Side-chain swaps in a nanobody against a cyanobacterial antibiotic biosynthesis monooxygenase

Target monooxygenase (possibly one domain of the protein): MTEFMDFLRHKYAYVAIGEFKPGKFEEAKQLYAKAVSTYTQGFKGAYLLQQPNTDKGIAVIFWDDIDAMESNHSEAYAAILNEISHLFAKPPMTGFYDVCTEFPAPESVGVE

Starting nanobody: AVQLQASGGGFVQPGGSLRLSCAASGFDLSRIRIGWFRQAPGKEREFVSYIIWSMGFTWYEDSVKGRFTISRDNSKNTVYLQMNSLRAEDTATYYCAAGDNSGFGSDFGPGAYWGQGTQVTVSS

Predicted starting complex, target first:
Amino acid sequence: MTEFMDFLRHKYAYVAIGEFKPGKFEEAKQLYAKAVSTYTQGFKGAYLLQQPNTDKGIAVIFWDDIDAMESNHSEAYAAILNEISHLFAKPPMTGFYDVCTEFPAPESVGVE
Amino acid sequence: AVQLQASGGGFVQPGGSLRLSCAASGFDLSRIRIGWFRQAPGKEREFVSYIIWSMGFTWYEDSVKGRFTISRDNSKNTVYLQMNSLRAEDTATYYCAAGDNSGFGSDFGPGAYWGQGTQVTVSS
Repeated sequence: MTEFMDFLRHKYAYVAIGEFKPGKFEEAKQLYAKAVSTYTQGFKGAYLLQQPNTDKGIAVIFWDDIDAMESNHSEAYAAILNEISHLFAKPPMTGFYDVCTEFPAPESVGVE
Repeated sequence: AVQLQASGGGFVQPGGSLRLSCAASGFDLSRIRIGWFRQAPGKEREFVSYIIWSMGFTWYEDSVKGRFTISRDNSKNTVYLQMNSLRAEDTATYYCAAGDNSGFGSDFGPGAYWGQGTQVTVSS
């Protein structure tokens, strides 16, 4: 099996694009961090992006595979997800994507 | 072949409760969302609730918030709609539908798969 084939089988992404009720982004951010903290096996990193000075954001969560994402749904996770849902002004856009290509940053200046 | 089978409808008095079931077979549940829609005679089909299977995220139409709860059972590949505090205006044929995860909001799009309906009648 080639390294290219192994690489491609490792990564999937969940993406949520949404707008929170006025002034609720900080609360959503705290709940997002709490939800991410429940993840264990197969979790490969997460980002939360904010459009500056708004309540609009993008969440990106990376996984080894779709089954890893499903297996990380605990009762604690479900409770947190329910709290987050109440903060949205409208239904978020969400989707599941294959990670087709990566371009890791080179090692930074200052590697010693 | 894919199949969605809705069940659990019936007659109930105002203020009563019912639980609908939507059993899914043949789907890759990790790639879909499942939702409930309803249609009263002579009216357009309207959104009720959805759940994104892989994430467990749920959303509700405003008129049912606090009264209806959507959930899933991974062991049975089934989505439930627990309907409490039922009102006459909840009378309709209820349908479950499956859409892909890339379409969000209450619109499942033209590619959605629709199950057979189950009748809910709320009358005094």

The site on the target combines strand residues (Tyr14 and Met93 to Asp98), helical residues including Ile66, Met69 and Glu70, and a loop carrying Phe88 to Pro92. The starting binder meets it mostly through CDR2. Numbering is sequential along each chain, with no antibody scheme, and every swap is in the binder. All structures and effects on binding here are computed rather than measured.

1. R31L, W59L and N101L are expected to reduce affinity relative to the start. Beforehand, the binder's Arg31 rests against target Ile66, and its Trp59 covers target Phe88, Lys90 and Pro91. Leucine may be too small to replace that indole, but the variant cannot be placed reliably.

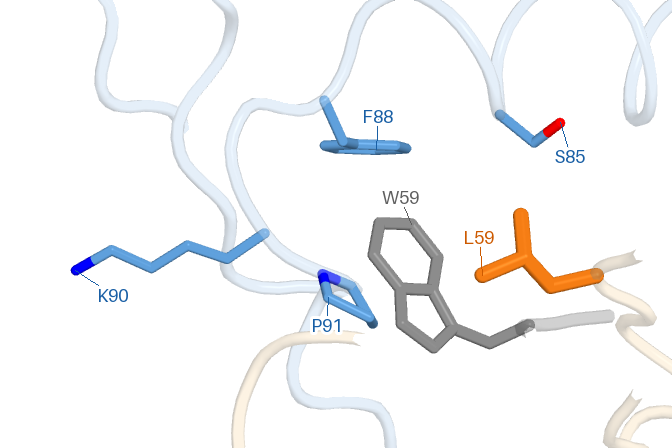
W59L, with the old side chain gray, the new one orange and target Ser85, Phe88, Lys90 and Pro91 blue. Only one of the repeated predictions is pictured each time, with dashes for its possible hydrogen bonds; some don't hold up in repeat predictions, and the text doesn't count them.

2. With W53N and F57V, the design is expected to be a weaker binder. The binder's Trp53 had a hydrogen bond to target Glu70, and its Phe57 lay against target Leu81, Ser85, Phe88 and Pro92. Shorter side chains probably fall short of these partners, though their placement is uncertain.

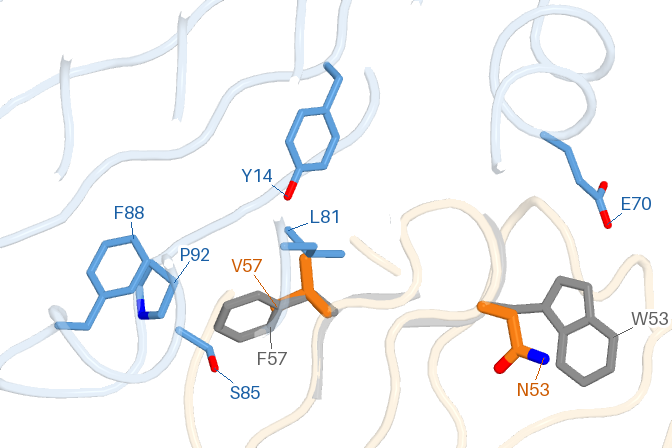
F57V and W53N overlaid on the earlier pose, near target Glu70, Leu81 and Phe88.

3. S30V, Y50F and G105A are expected to enhance affinity, and become the running best. Binder Val30 keeps the contact with target Ile66, plausibly suiting it better than polar serine. The binder's Phe50 has no steady partner and its Ala105 only grazes the target, while its Arg31 gains target Phe96 and a salt bridge to target Asp98.

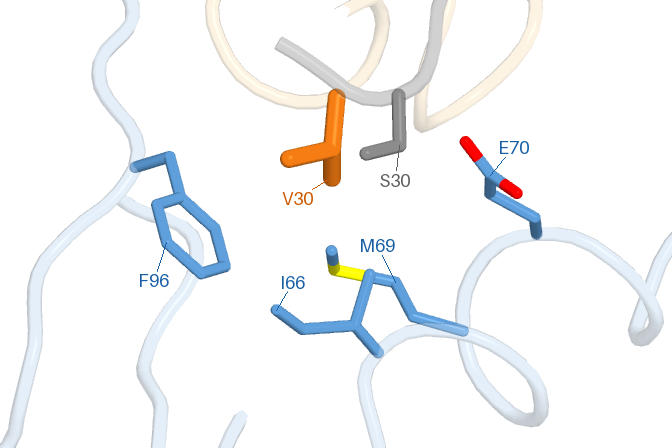
S30V beside target Ile66, Met69, Glu70 and Phe96.

4. Combining I52T, W59A and S102H is expected to reduce affinity sharply. No dependable pose emerges, but the swaps remove nonpolar bulk that binder Ile52 set against target Tyr14 and Thr94, along with the ring covering the target loop. Binder Ser102's backbone bond to target Thr94 may also suffer.

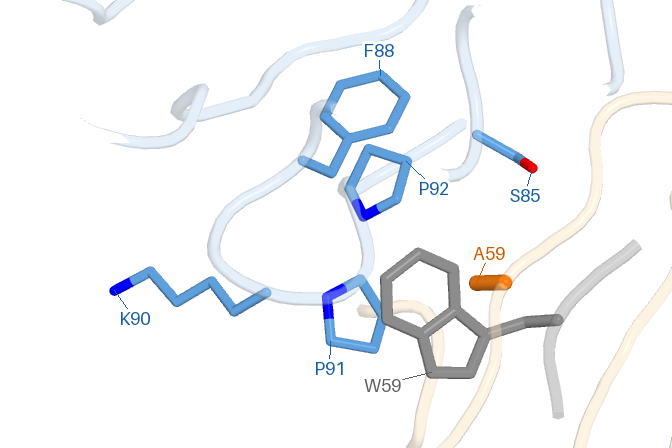
W59A beside target Phe88, Lys90 and Pro91.

5. The N101H and F104L variant is expected to be a stronger binder, and both swaps carry forward. Binder His101 retains the backbone hydrogen bond to target Gly95 and adds packing against target Tyr14, Gly95 and Phe96. That may explain the gain, since binder Leu104, like the phenylalanine before it, makes only glancing contact.

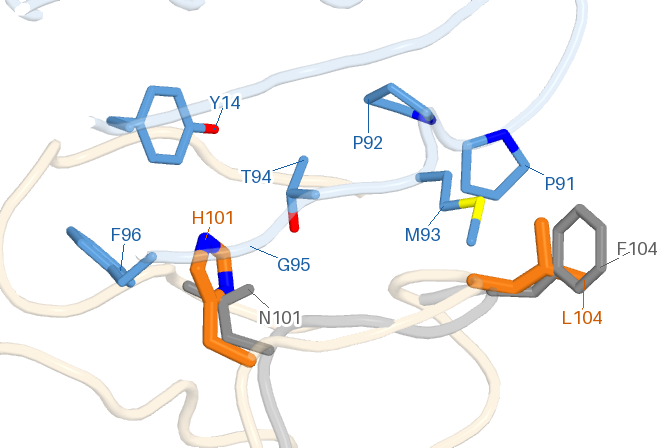
N101H and F104L with target Tyr14, Met93, Gly95 and Phe96.

6. S54F, W59E and G103I are expected to give a much weaker binder. Binder Ser54 and Gly103 had backbone-mediated hydrogen bonds to target His73 and Thr94, respectively. Bulk at such close approaches could clash, and glutamate is a poor substitute for an indole, but the resulting geometry is unresolved.

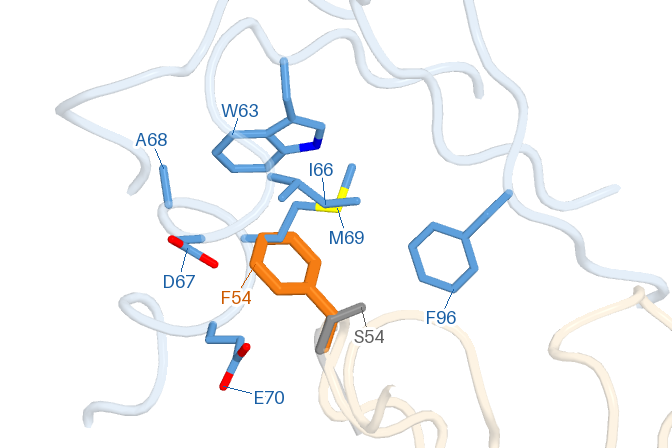
S54F overlaid on the earlier pose, among target Trp63, Ile66, Met69 and Phe96.

7. Together, R31I, G56D and W59M are expected to reduce affinity greatly. Isoleucine cannot form binder Arg31's salt bridge to target Asp98, aspartate adds charge where binder Gly56 skimmed target Leu81, and methionine lacks tryptophan's flat face. Without a trustworthy pose, these remain possible causes.

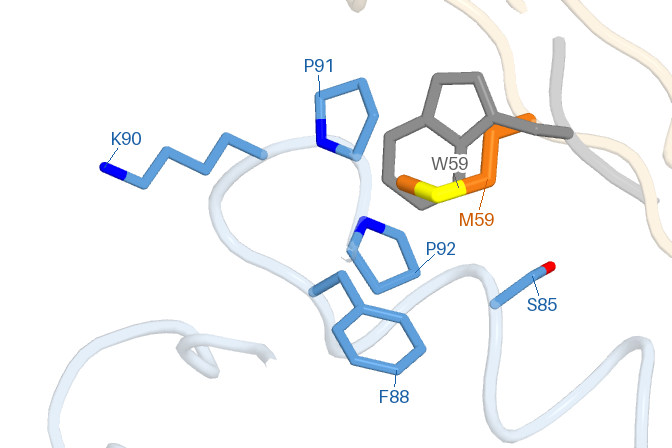
W59M near target Ser85, Phe88, Lys90 and Pro91.

8. M55G, H101L and G103F are expected to make a weaker binder. Glycine gives up binder Met55's packing against target Tyr14, Met69 and Phe96, probably leaving a hollow. Binder Phe103 loses the backbone bond to target Thr94, although binder Leu101 still holds the strand at target Phe96.

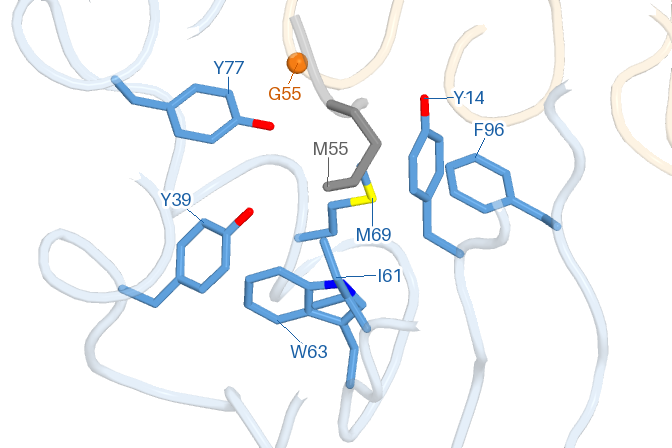
M55G among target Tyr14, Trp63, Met69 and Phe96.

9. A design with W59R, G103A and S106T is expected to be a far weaker binder, and its pose is uncertain. Binder Ser106 hardly reached the target, so likelier causes are losing the tryptophan against the target loop or disturbing binder Gly103's backbone bond to target Thr94.

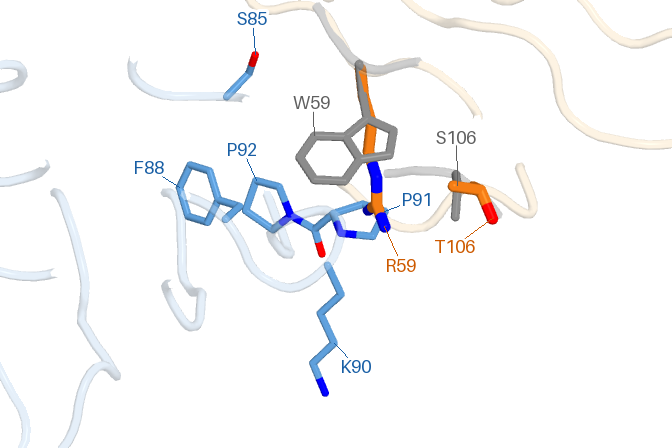
W59R and S106T overlaid on the earlier pose, by target Phe88, Lys90 and Pro91.

10. G56Y, F57Y and H101Y are expected to reduce affinity substantially. Previously, binder Phe57 met target Ser85, Phe88 and Pro92, binder His101 met target Tyr14, Gly95 and Phe96, and binder Gly56 made little contact. The tyrosines may crowd these spots, though no reliable model shows how.

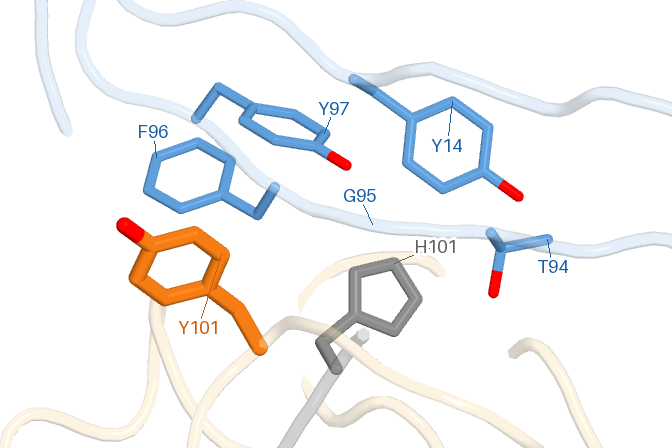
H101Y beside target Tyr14, Gly95 and Phe96.

11. The pair R31Y and M55L is expected to yield a much weaker binder. Binder Tyr31 keeps target Phe96 but loses target Ile66 and the salt bridge to target Asp98. Binder Leu55 keeps target Tyr14 and Met69 but loses Phe96. Both the missing charge and leucine's shorter reach could matter.

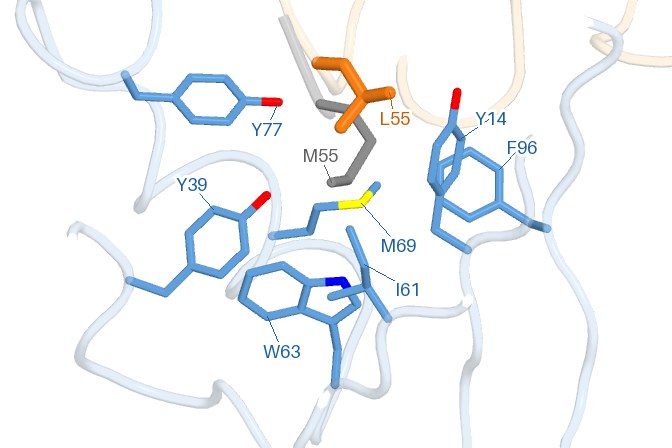
M55L among target Tyr14, Met69, Tyr77 and Phe96.

12. I52F, S102G and S106T are expected to reduce affinity. Binder Phe52 stays on target Tyr14 but trades target Thr94 and Phe96 for Gly95, and binder Trp53 loses its bond to target Glu70, suggesting that the ring displaces CDR2. Binder Gly102 remains peripheral, while binder Thr106 settles against target Pro91.

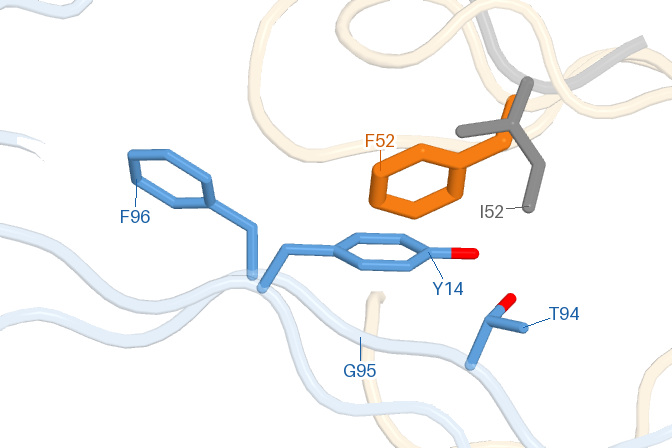
I52F with target Tyr14, Thr94, Gly95 and Phe96.

13. V30I, H101N and A105T are expected to enhance affinity, giving a new running best. Binder Ile30 adds target Met69 and Phe96 to valine's contacts. Binder Asn101 exchanges histidine's packing for hydrogen bonds to target Thr94 and the Phe96 backbone, and the backbone bond from binder position 105 moves from target Pro92 to Thr94. Binder Arg33 also bonds to target Thr94, so packing and polar pairing may both contribute.

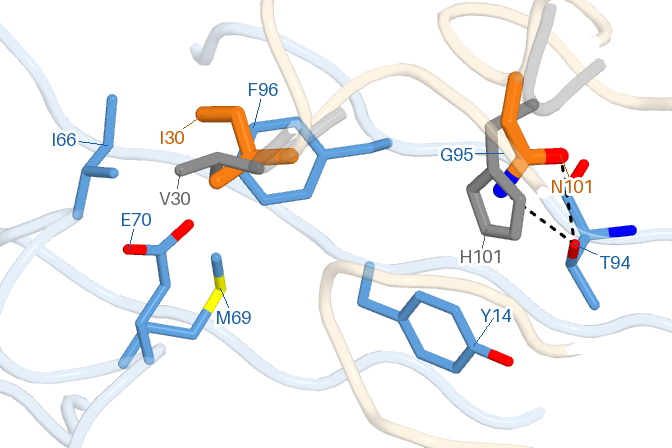
V30I and H101N with target Ile66, Met69, Thr94 and Phe96.

14. With R33Q, L104W and S106F, the nanobody is expected to be a far weaker binder. In the running best, its Leu104 nestles among target Val15, Ile17, Met93, Thr94 and Tyr97. Tryptophan only brushes that patch, perhaps being too large. Binder Gln33 loses the bond to target Thr94, and binder Phe106 contacts target Pro91 instead of Met93.

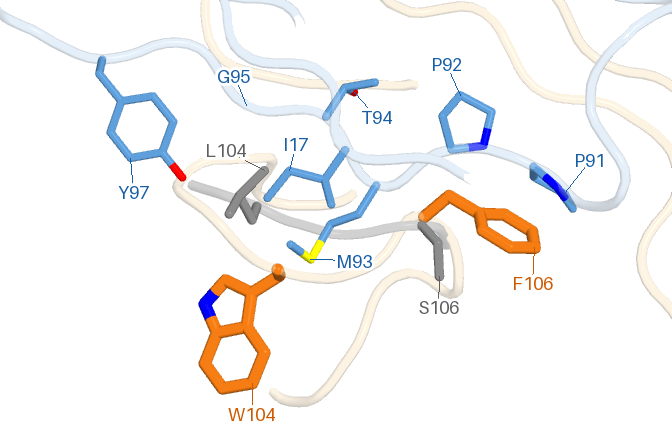
L104W and S106F near target Ile17, Pro91, Met93 and Tyr97.

15. M55W, T105K and S106I are expected to reduce affinity. Binder Lys105 and Ile106 preserve the earlier contacts, whereas binder Trp55 leaves target Tyr39 and Trp63 for Leu81, Pro92 and Thr94. Binder Arg31's salt bridge also disappears, suggesting that accommodating the ring disturbs neighboring loops.

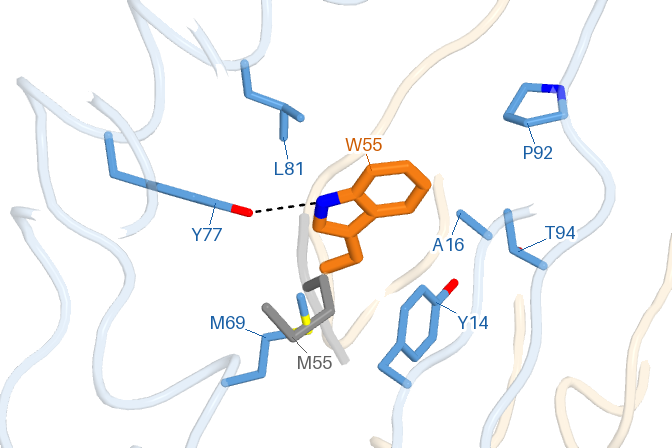
M55W among target Tyr14, Met69, Tyr77 and Leu81.

16. The I30V, W59E and L104F design is expected to be a much weaker binder. Its Val30 loses target Met69, its Glu59 only skims target Pro91, and its Phe104 loses target Val15, Thr94 and Tyr97. The whole nanobody shifts, possibly because several anchors change at once.

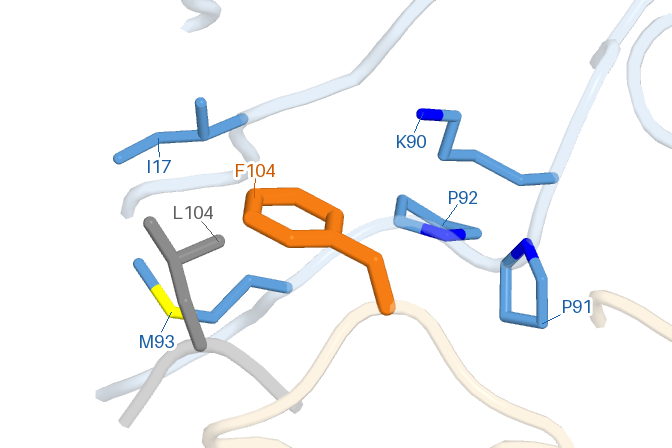
L104F, with the old binder overlaid on the new pose, near target Ile17, Pro92 and Met93.

17. I30W, W59I and T105I are expected to reduce affinity severely. Tryptophan may overfill binder Ile30's niche by target Ile66 and Phe96, while isoleucine would cover less of the target loop than binder Trp59. With no credible pose, the fate of binder Thr105's backbone bond is unknown.

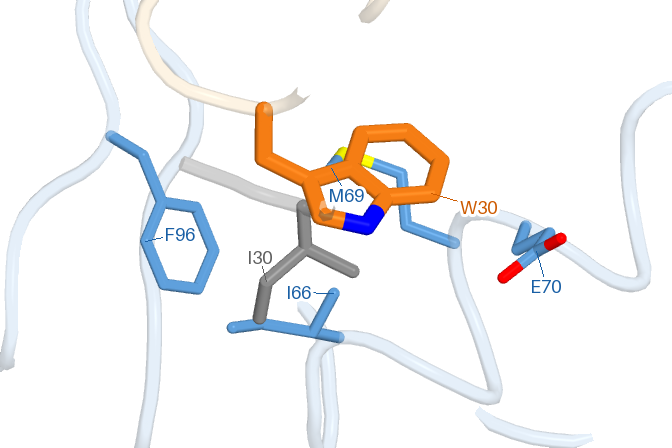
I30W beside target Ile66, Met69, Glu70 and Phe96.

The overall best comes from trial 13. It differs from the start by S30I, Y50F, F104L and G105T, has a confidently modelled interface, and is expected to be a far stronger binder.

Final sequence: AVQLQASGGGFVQPGGSLRLSCAASGFDLIRIRIGWFRQAPGKEREFVSFIIWSMGFTWYEDSVKGRFTISRDNSKNTVYLQMNSLRAEDTATYYCAAGDNSGLTSDFGPGAYWGQGTQVTVSS

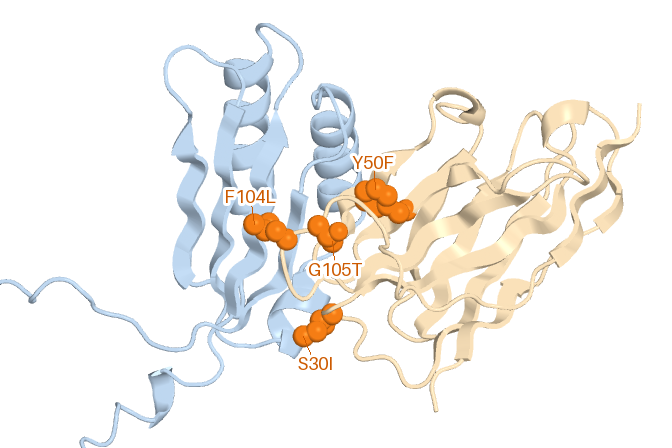
The final complex, with the target pale blue, the binder pale orange and side chains that differ from the start as orange spheres.

Since no swap is tested alone, the preferences at individual positions are inferences. In the binder's CDR2, the predictions favor Trp59 and Phe57 against the target loop around Phe88, flexible Met55 among target Tyr14, Tyr39, Trp63 and Met69, and Ile52 against target Thr94. Binder Trp53 and Ser54 supply hydrogen bonds to target Glu70 and His73.

In CDR1, they favor a medium aliphatic side chain such as Ile30, with Arg31 and Arg33 reaching target Asp98 and Thr94. In CDR3, they favor Leu104 on the hydrophobic strand patch, with modest polar residues such as Asn101 and Thr105 pairing with the target backbone.

The predictions argue most consistently against replacing binder Trp59. Designs also fare worse when they remove the charge at binder position 31, replace its Met55, enlarge its Gly56 or Gly103, or put tryptophan at its positions 30 or 104.